# Shaping a minibinder for an EthD family reductase

A tryptophan sits on a helix in the binding site of this EthD family reductase, with leucines, a valine and other aromatic rings nearby and charged side chains alongside. The structures and outcomes here are computed rather than measured, so every effect on binding is a prediction.

Target sequence: MPTVFVLSKLRPGVDPKKYEKWVQEYDYPTSKKLKSIIHYRAYKVKGALEGEPEYSYIEHIYVTDIEEYKKDLSTSVAKELLKQWSSFIGEAKVLFTEVIE

Starting binder, 92 residues: GETEPEREAREIREAAAESMSPEELARFLAALGFFNASQFFQAAFRDLAFEAIDRAEELGDEELADQLYQFFLAYLFGDRDRLRELADKLRQ

The two are predicted to dock like this:
């Protein structure tokens, strides 16, 4: 099953606690409305083996099908979600993966 | 204080937003979508994209608003072929 990982860091000046509260209170409930999303969790990066971590958050998005996920992202619900998400996020990288069984 | 990359990104966004129609913004965003992926440029690009979408919606141009949103998605997912395709649809 396809898995999407999003690596991100916040815009300068964004309070991490405010972003994390938004994740819990808006992001998670709204993402559940998207039928293609089987499982979604955001993770706070606590460190790296060496040096400072390049990203502060990792989103793990397990989907039924990547094309159905893209269709879900075109809905008005997802558009509002992404608009709000974008207001917190500085840089993000979106990685399309498949599991190694 | 604001860094030089932050200032440059802000100035690009402000210049585009002050004087461009939604159609001009779509062409400008298409040109920018292949540029520098720095944190500050990426965020400025996304802000301008949503500004353009909002303007198109306010004008009742639902087709343009959708095209602009598809530009935003293609940029976010790094889909250069889709960005090029969408840019080609906006002919003068």
């Amino acid at each position: 099953m396809p898995t999407v990982f999003v690596l991100s860091k916040l815009r300068p000046g964004v309070d991490p606690k405010k972003y994390e509260k938004w994740v819990q209170e808006y992001d998670y409930p709204t993402s559940k409305k998207l039928k293609s999303i089987i499982h979604y969790r955001a993770y706070k990066v606590k460190g790296a083996l060496e040096g400072e971590p390049e990203y502060s958050y990792i989103e793990h998005i397990y989907v039924t099908d990547i094309e159905e996920y893209k269709k879900d992202l075109s809905t008005s619900v997802a558009k509002e979600l992404l608009k709000q998400w974008s207001s917190f996020i500085g840089e993000a990288k979106v990685l399309f993966t498949e599991v190694i069984e | 204080g604001e860094t030089e990359p932050e200032r440059e990104a802000r100035e690009i966004r402000e210049a585009a937003a002050e004087s461009m129609s939604p159609e001009e913004l779509a062409r400008f965003l298409a040109a920018l979508g292949f540029f520098n992926a720095s944190q500050f440029f990426q965020a400025a690009f996304r802000d301008l994209a949503f500004e353009a979408i909002d303007r198109a919606e306010e004008l009742g141009d639902e087709e343009l608003a959708d095209q602009l949103y598809q530009f935003f998605l293609a940029y976010l997912f790094g889909d250069r072929d889709r960005l090029r395709e969408l840019a080609d649809k906006l002919r003068q």

The binder meets the target mainly through helices 3 and 4. Each mutant is made from the current lead and compared with it, beginning with the starting design.

## 1. Q39Y, F40W and F50N

What happens when binder loop residues Gln39 and Phe40 and helix 3 residue Phe50, which touch target Glu91, Pro12 and Lys83 respectively, change together?

The model finds binding less likely. Tyr39 reaches target Glu91 and Lys93, but Trp40 leaves Pro12 and Asn50 only grazes Lys83 and Ser86. Lost aromatic packing may be responsible, though no single substitution can be blamed.

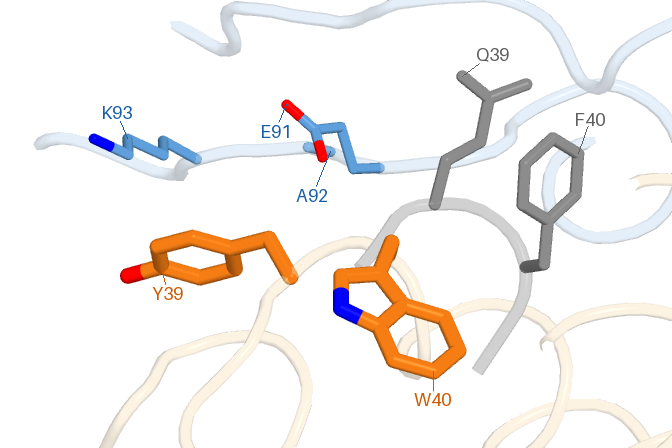
Q39Y and F40W near target Glu91, Ala92 and Lys93, with the old binder laid onto the new pose, old side chains gray, new ones orange and target residues blue. These views use one predicted model apiece and draw its polar contacts as dashes; the discussion ignores those that don't recur across predictions.

## 2. E63S

Does serine make a difference at binder Glu63, a helix 4 residue with no lasting target contact?

Predicted binding is about as likely as before. Ser63 also stays clear of the target, and the substitution is not kept.

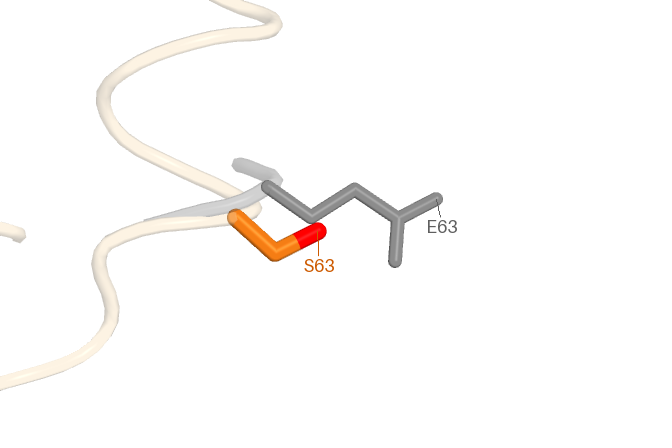
E63S, with no target residue near enough to draw.

## 3. Q42T, I53H and Y69Q

Binder Gln42 touches target Glu91 and hydrogen-bonds to the Ala92 backbone, while binder Ile53 grazes target Lys79. Binder Tyr69 lies against target Ser74 and Lys79 and hydrogen-bonds to the target's Leu73 backbone. What if all three are replaced?

This mutant is far less likely to bind, by the model. Thr42 and Gln69 lose those hydrogen bonds, while Gln69 still touches target Lys79 and His53 only brushes it. The binder shifts, gaining loop contacts but losing packing against target Leu82 and Trp85. The lost bonds may have helped hold it in register.

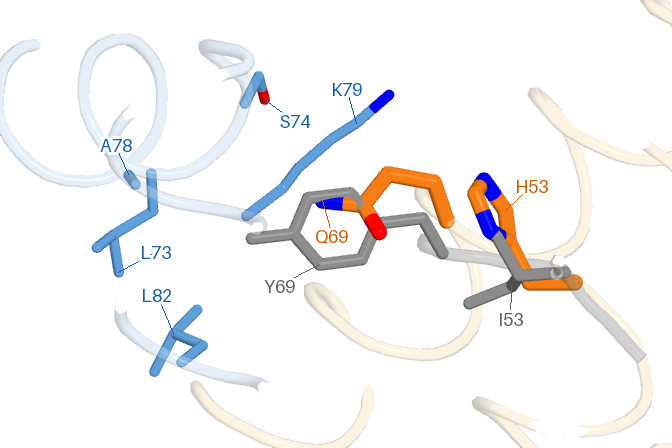
Y69Q and I53H beside target Leu73, Ser74, Lys79 and Leu82.

## 4. L76Y

How does tyrosine compare with binder Leu76, which rests against target Trp85 and Val94 from helix 4?

The model sees little difference, so leucine stays. Tyr76 keeps target Val94 and trades Trp85 for Leu73. Gains and losses elsewhere in the interface may roughly cancel.

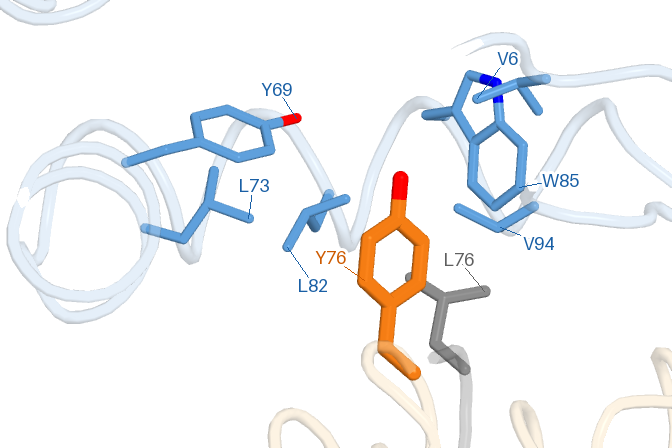
L76Y among target Leu73, Leu82, Trp85 and Val94.

## 5. M20G, F41P and E51L

What comes of changing binder loop residues Met20 and Phe41 along with Glu51 on helix 3, none of which steadily touches the target?

Binding becomes more likely in the model, and this mutant is now the current lead. The new residues make no lasting target contact either, and binder Gln39 lets go of target Glu91, so contacts do not explain the gain. Proline might stiffen the loop before helix 3, but its effect is not isolated.

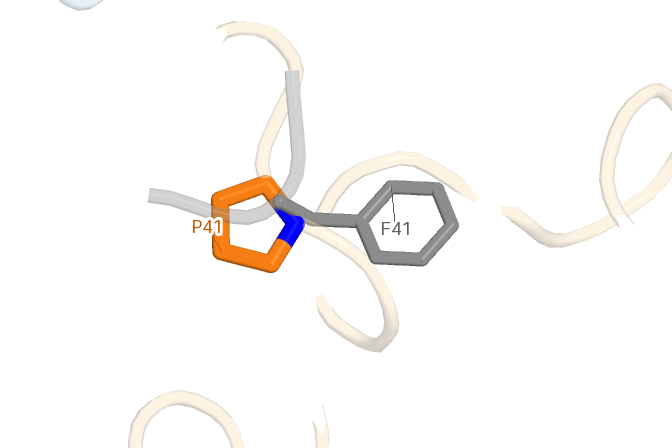
F41P, with no target residue within drawing range.

## 6. A44V

Does extra bulk matter at binder Ala44, on helix 3 but out of steady contact with the target?

The modelled chance of binding hardly moves. Valine finds no target partner either and is not carried forward.

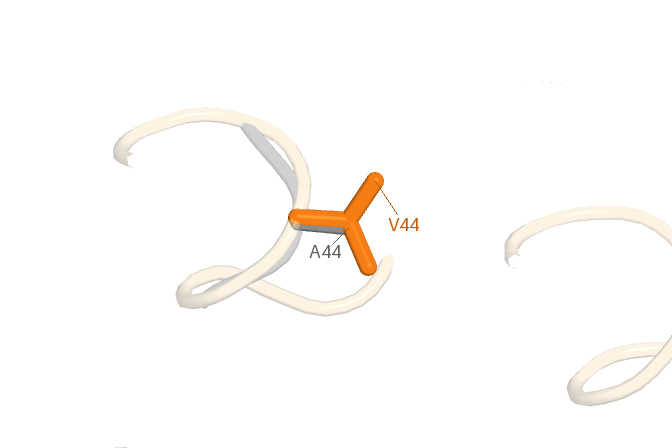
A44V, with no target residue close enough to show.

## 7. T3S

What about removing a methyl group from binder Thr3, in the N-terminal loop away from the interface?

By the model, binding is about equally likely. Ser3 remains out of contact, and the current lead stands.

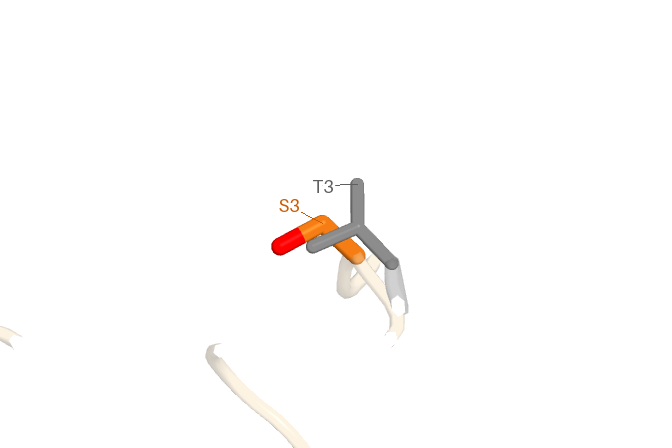
T3S, with no target residue nearby.

## 8. P5A

Binder Pro5, on helix 1, has no steady target partner. How does alanine fare there?

The prediction is essentially unchanged, so proline stays. Alanine generally suits helices, but proline is well tolerated at their start, and neither engages the target here.

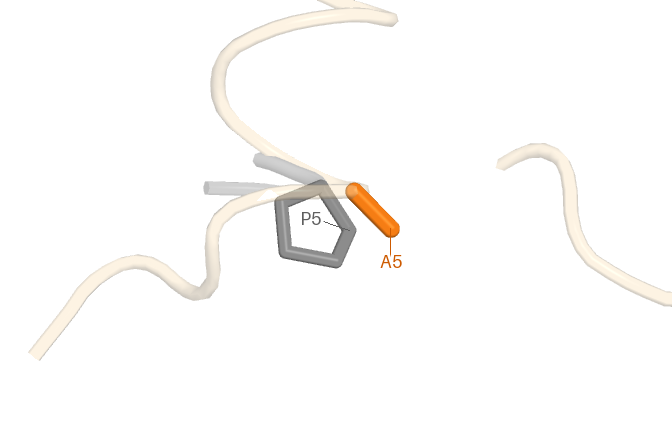
P5A, too far from the target for its residues to appear.

## 9. P5A, A31R and E63S

What if binder Pro5 and Glu63 change together with Ala31 on helix 2, all outside the interface?

The combination is about as likely to bind as the current lead, by the model, and is set aside. Even the long Arg31 side chain forms no lasting target contact.

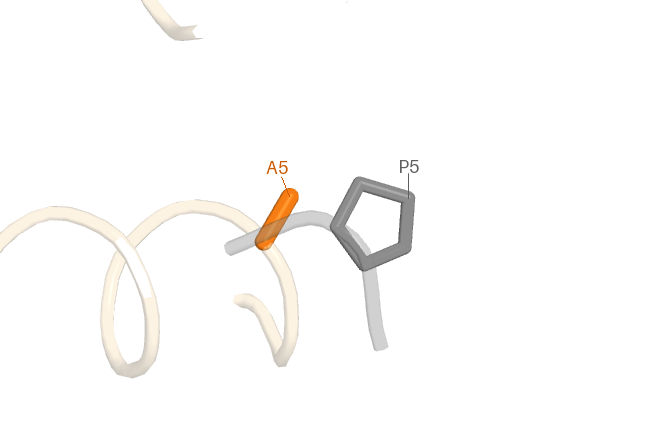
P5A in the combined mutant, with no target residue in range.

## 10. R46I

Binder Arg46, on helix 3, hydrogen-bonds to target Ser86 and to the backbone of Ser86, Ile89 and Gly90, while sitting near the like charge of target Arg11. What does isoleucine do here?

It makes the binder less likely to bind in the model. Ile46 merely brushes target Ser86, and its side chain cannot donate hydrogen bonds. Losing them apparently outweighs any relief from charge repulsion.

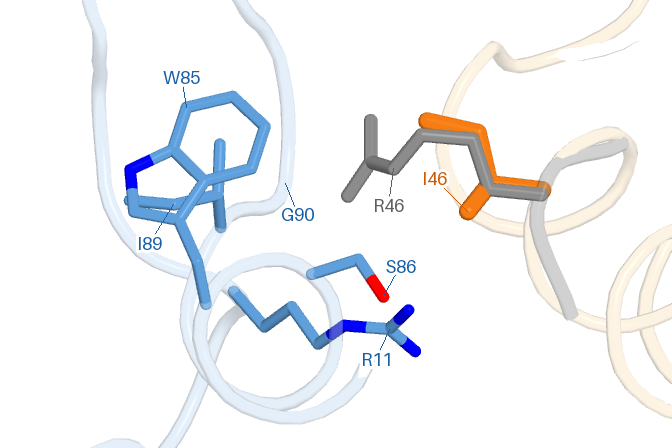
R46I beside target Arg11, Ser86, Ile89 and Gly90.

## 11. Y69E

Binder Tyr69 lies across target Leu73, Ser74 and Lys79 and hydrogen-bonds to the backbone of that leucine. What follows from a negative charge at this position?

The modelled likelihood of binding falls. Glu69 forms a salt bridge with target Lys79 but gives up Leu73 and Ser74, and binder Phe72 loses target Leu82. A charge pair that competes with water is probably poor compensation for the ring and its hydroxyl.

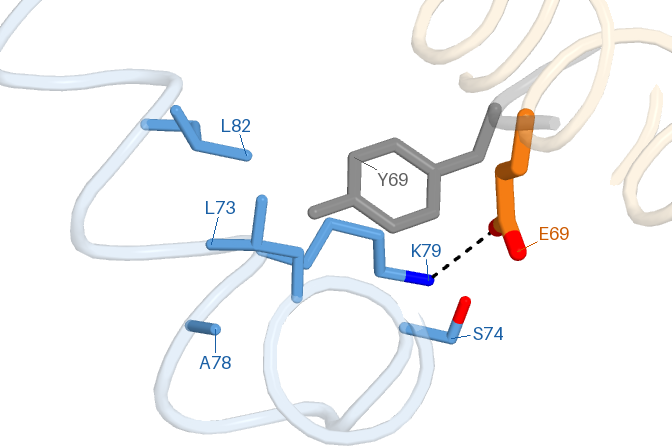
Y69E near target Leu73, Ser74, Lys79 and Leu82.

## 12. Y69D

And if the shorter aspartate replaces that same binder tyrosine against target Leu73, Ser74 and Lys79?

This mutant is also less likely to bind, according to the model. Asp69 pairs with target Lys79, but the backbone hydrogen bond goes, as do the contacts of binder Phe72 and Leu76 with target Leu82 and Trp85. Both acids suggest that tyrosine helps seat its neighbors on helix 4.

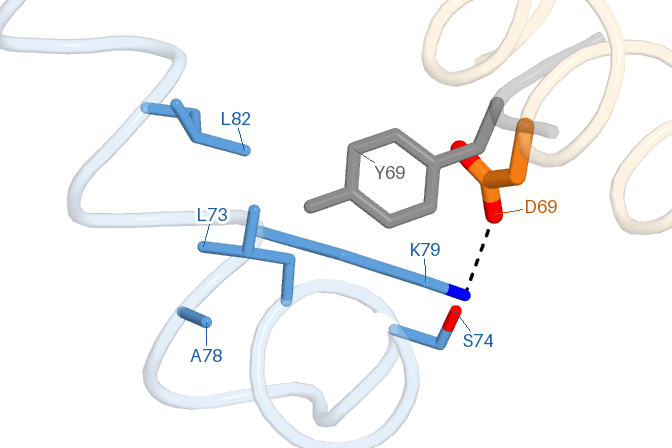
Y69D facing target Leu73, Ser74, Lys79 and Leu82.

## 13. F50Q

Binder Phe50 leans on target Lys83. How does a polar glutamine compare?

The model rates binding as less likely. Gln50 still touches that lysine, but the salt bridge from binder Glu57 to target Lys79 disappears. A flat ring may cover the hydrocarbon stem of Lys83 better and keep helix 3 steadier.

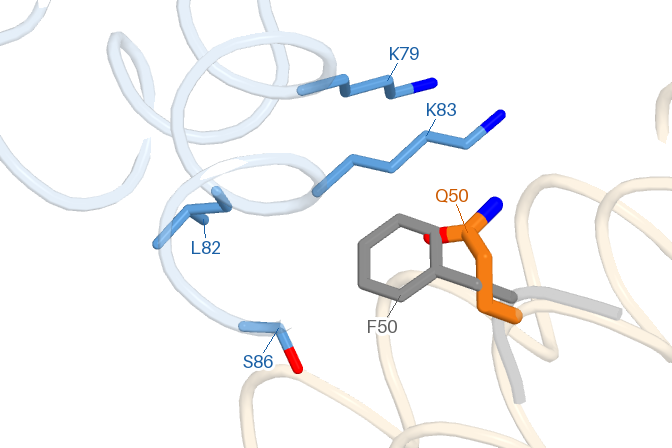
F50Q with target Lys79, Leu82, Lys83 and Ser86.

## 14. F28L

What is the effect of leucine at binder Phe28, a helix 2 residue without steady target contact?

The mutant is more likely to bind, by the model, and becomes the current lead. Leu28 also stays off the target, so contacts offer no explanation. A better fit among the binder's own helices is one possibility.

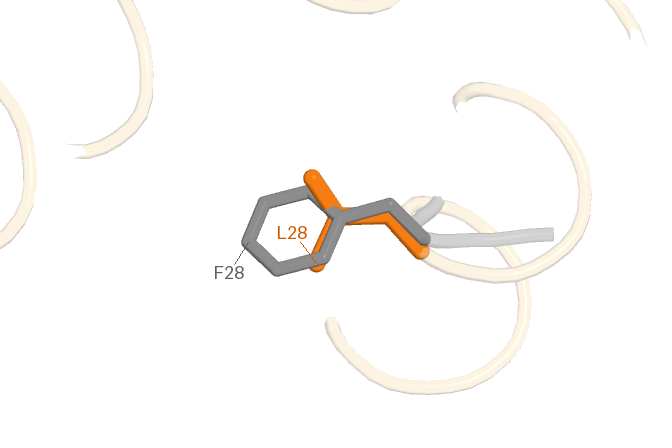
F28L, with no target residue near enough to include.

## 15. Q42D, F50S and Y69N

Binder Gln42 meets target Glu91 and Ala92, binder Phe50 meets target Lys83, and binder Tyr69 spans target Leu73, Ser74 and Lys79. What if each becomes smaller?

Predicted binding is far less likely. Asp42 preserves the old contacts, but Ser50 scarcely reaches target Lys83 and Asn69 retains only Lys79. Despite new contacts elsewhere, the salt bridge to target Lys79 and packing against Trp85 are lost. Removing both rings is a plausible cause, given the single substitutions at those positions.

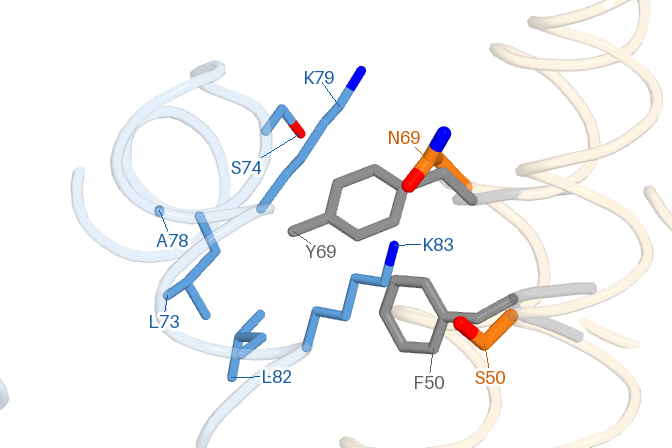
Y69N and F50S along target Leu73, Ser74, Lys79 and Lys83.

## 16. L76Q

How does glutamine behave where binder Leu76 touches target Trp85 and Val94?

The model leaves the chance of binding about level, and leucine is retained. Gln76 keeps target Trp85 but loses Val94, while binder Arg46 also reaches the tryptophan. Together with L76Y, this suggests a tolerant position.

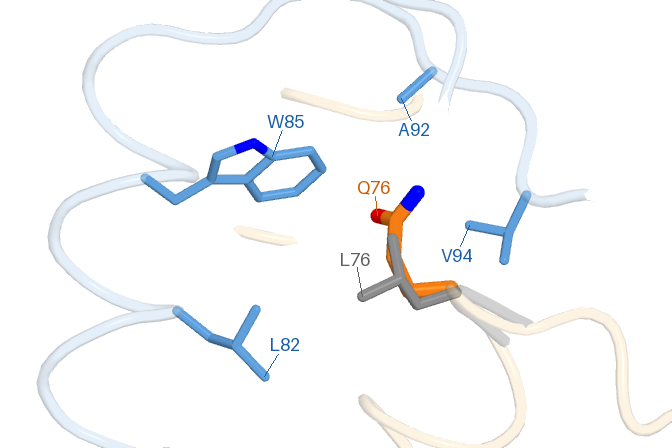
L76Q near target Leu82, Trp85, Ala92 and Val94.

## 17. A37R, Q42L and F77L

Binder Ala37 grazes target Glu91 from a loop, and binder Gln42 engages target Glu91 and Ala92. On helix 4, Phe77 nestles among target Tyr69, Leu73, Val94 and Phe96. What does replacing all three do?

Binding is about as likely as before in the model, and the substitutions are not kept. Arg37 forms a salt bridge with target Glu91 and a hydrogen bond to the Ala92 backbone, while Leu42 only rests against those residues. Leu77 loses target Tyr69, and binder Arg46 exchanges its backbone partners for target Lys83. These gains and losses may offset one another.

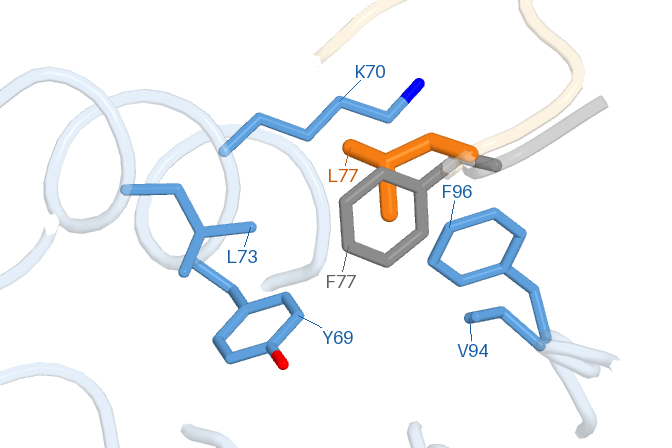
F77L among target Tyr69, Leu73, Val94 and Phe96.

## The final design

The best design is mutant 14, carrying M20G, F28L, F41P and E51L. By the model it is far more likely to bind than the starting design, and its interface is confidently predicted, although none of these residues steadily touches the target.

Final sequence: GETEPEREAREIREAAAESGSPEELARLLAALGFFNASQFPQAAFRDLAFLAIDRAEELGDEELADQLYQFFLAYLFGDRDRLRELADKLRQ

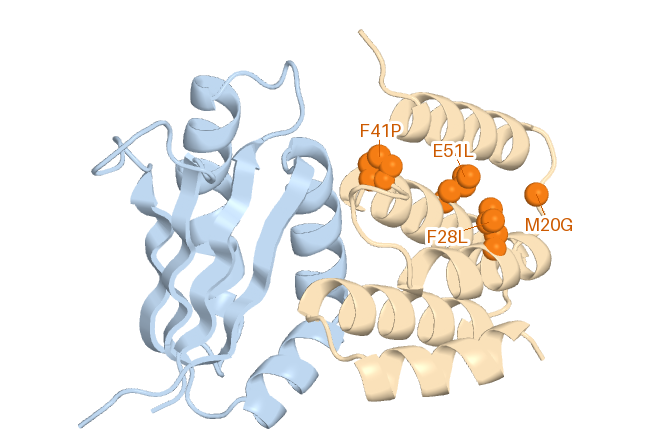
The final complex, with the target pale blue, the binder pale orange and side chains that differ from the start as orange spheres.

## What does this target want from a binder?

The predictions favor a long hydrogen-bond donor at binder position 46, an aromatic ring at 50 against target Lys83, and tyrosine at 69 for both packing and a bond to the target backbone. Binder Asp47, Asp54 and Glu57 pair with target Arg11, Lys83 and Lys79, while binder Phe72, Leu73 and Phe77 cover the hydrophobic patch, though none of these is tested alone. Binder position 76, beside target Trp85, accepts leucine, tyrosine or glutamine.

The model disfavors isoleucine at 46 and smaller polar residues at 50 or 69, even when a salt bridge results. It favors keeping those side chains and exploring the scaffold behind them, where many substitutions are neutral but some make predicted binding more likely.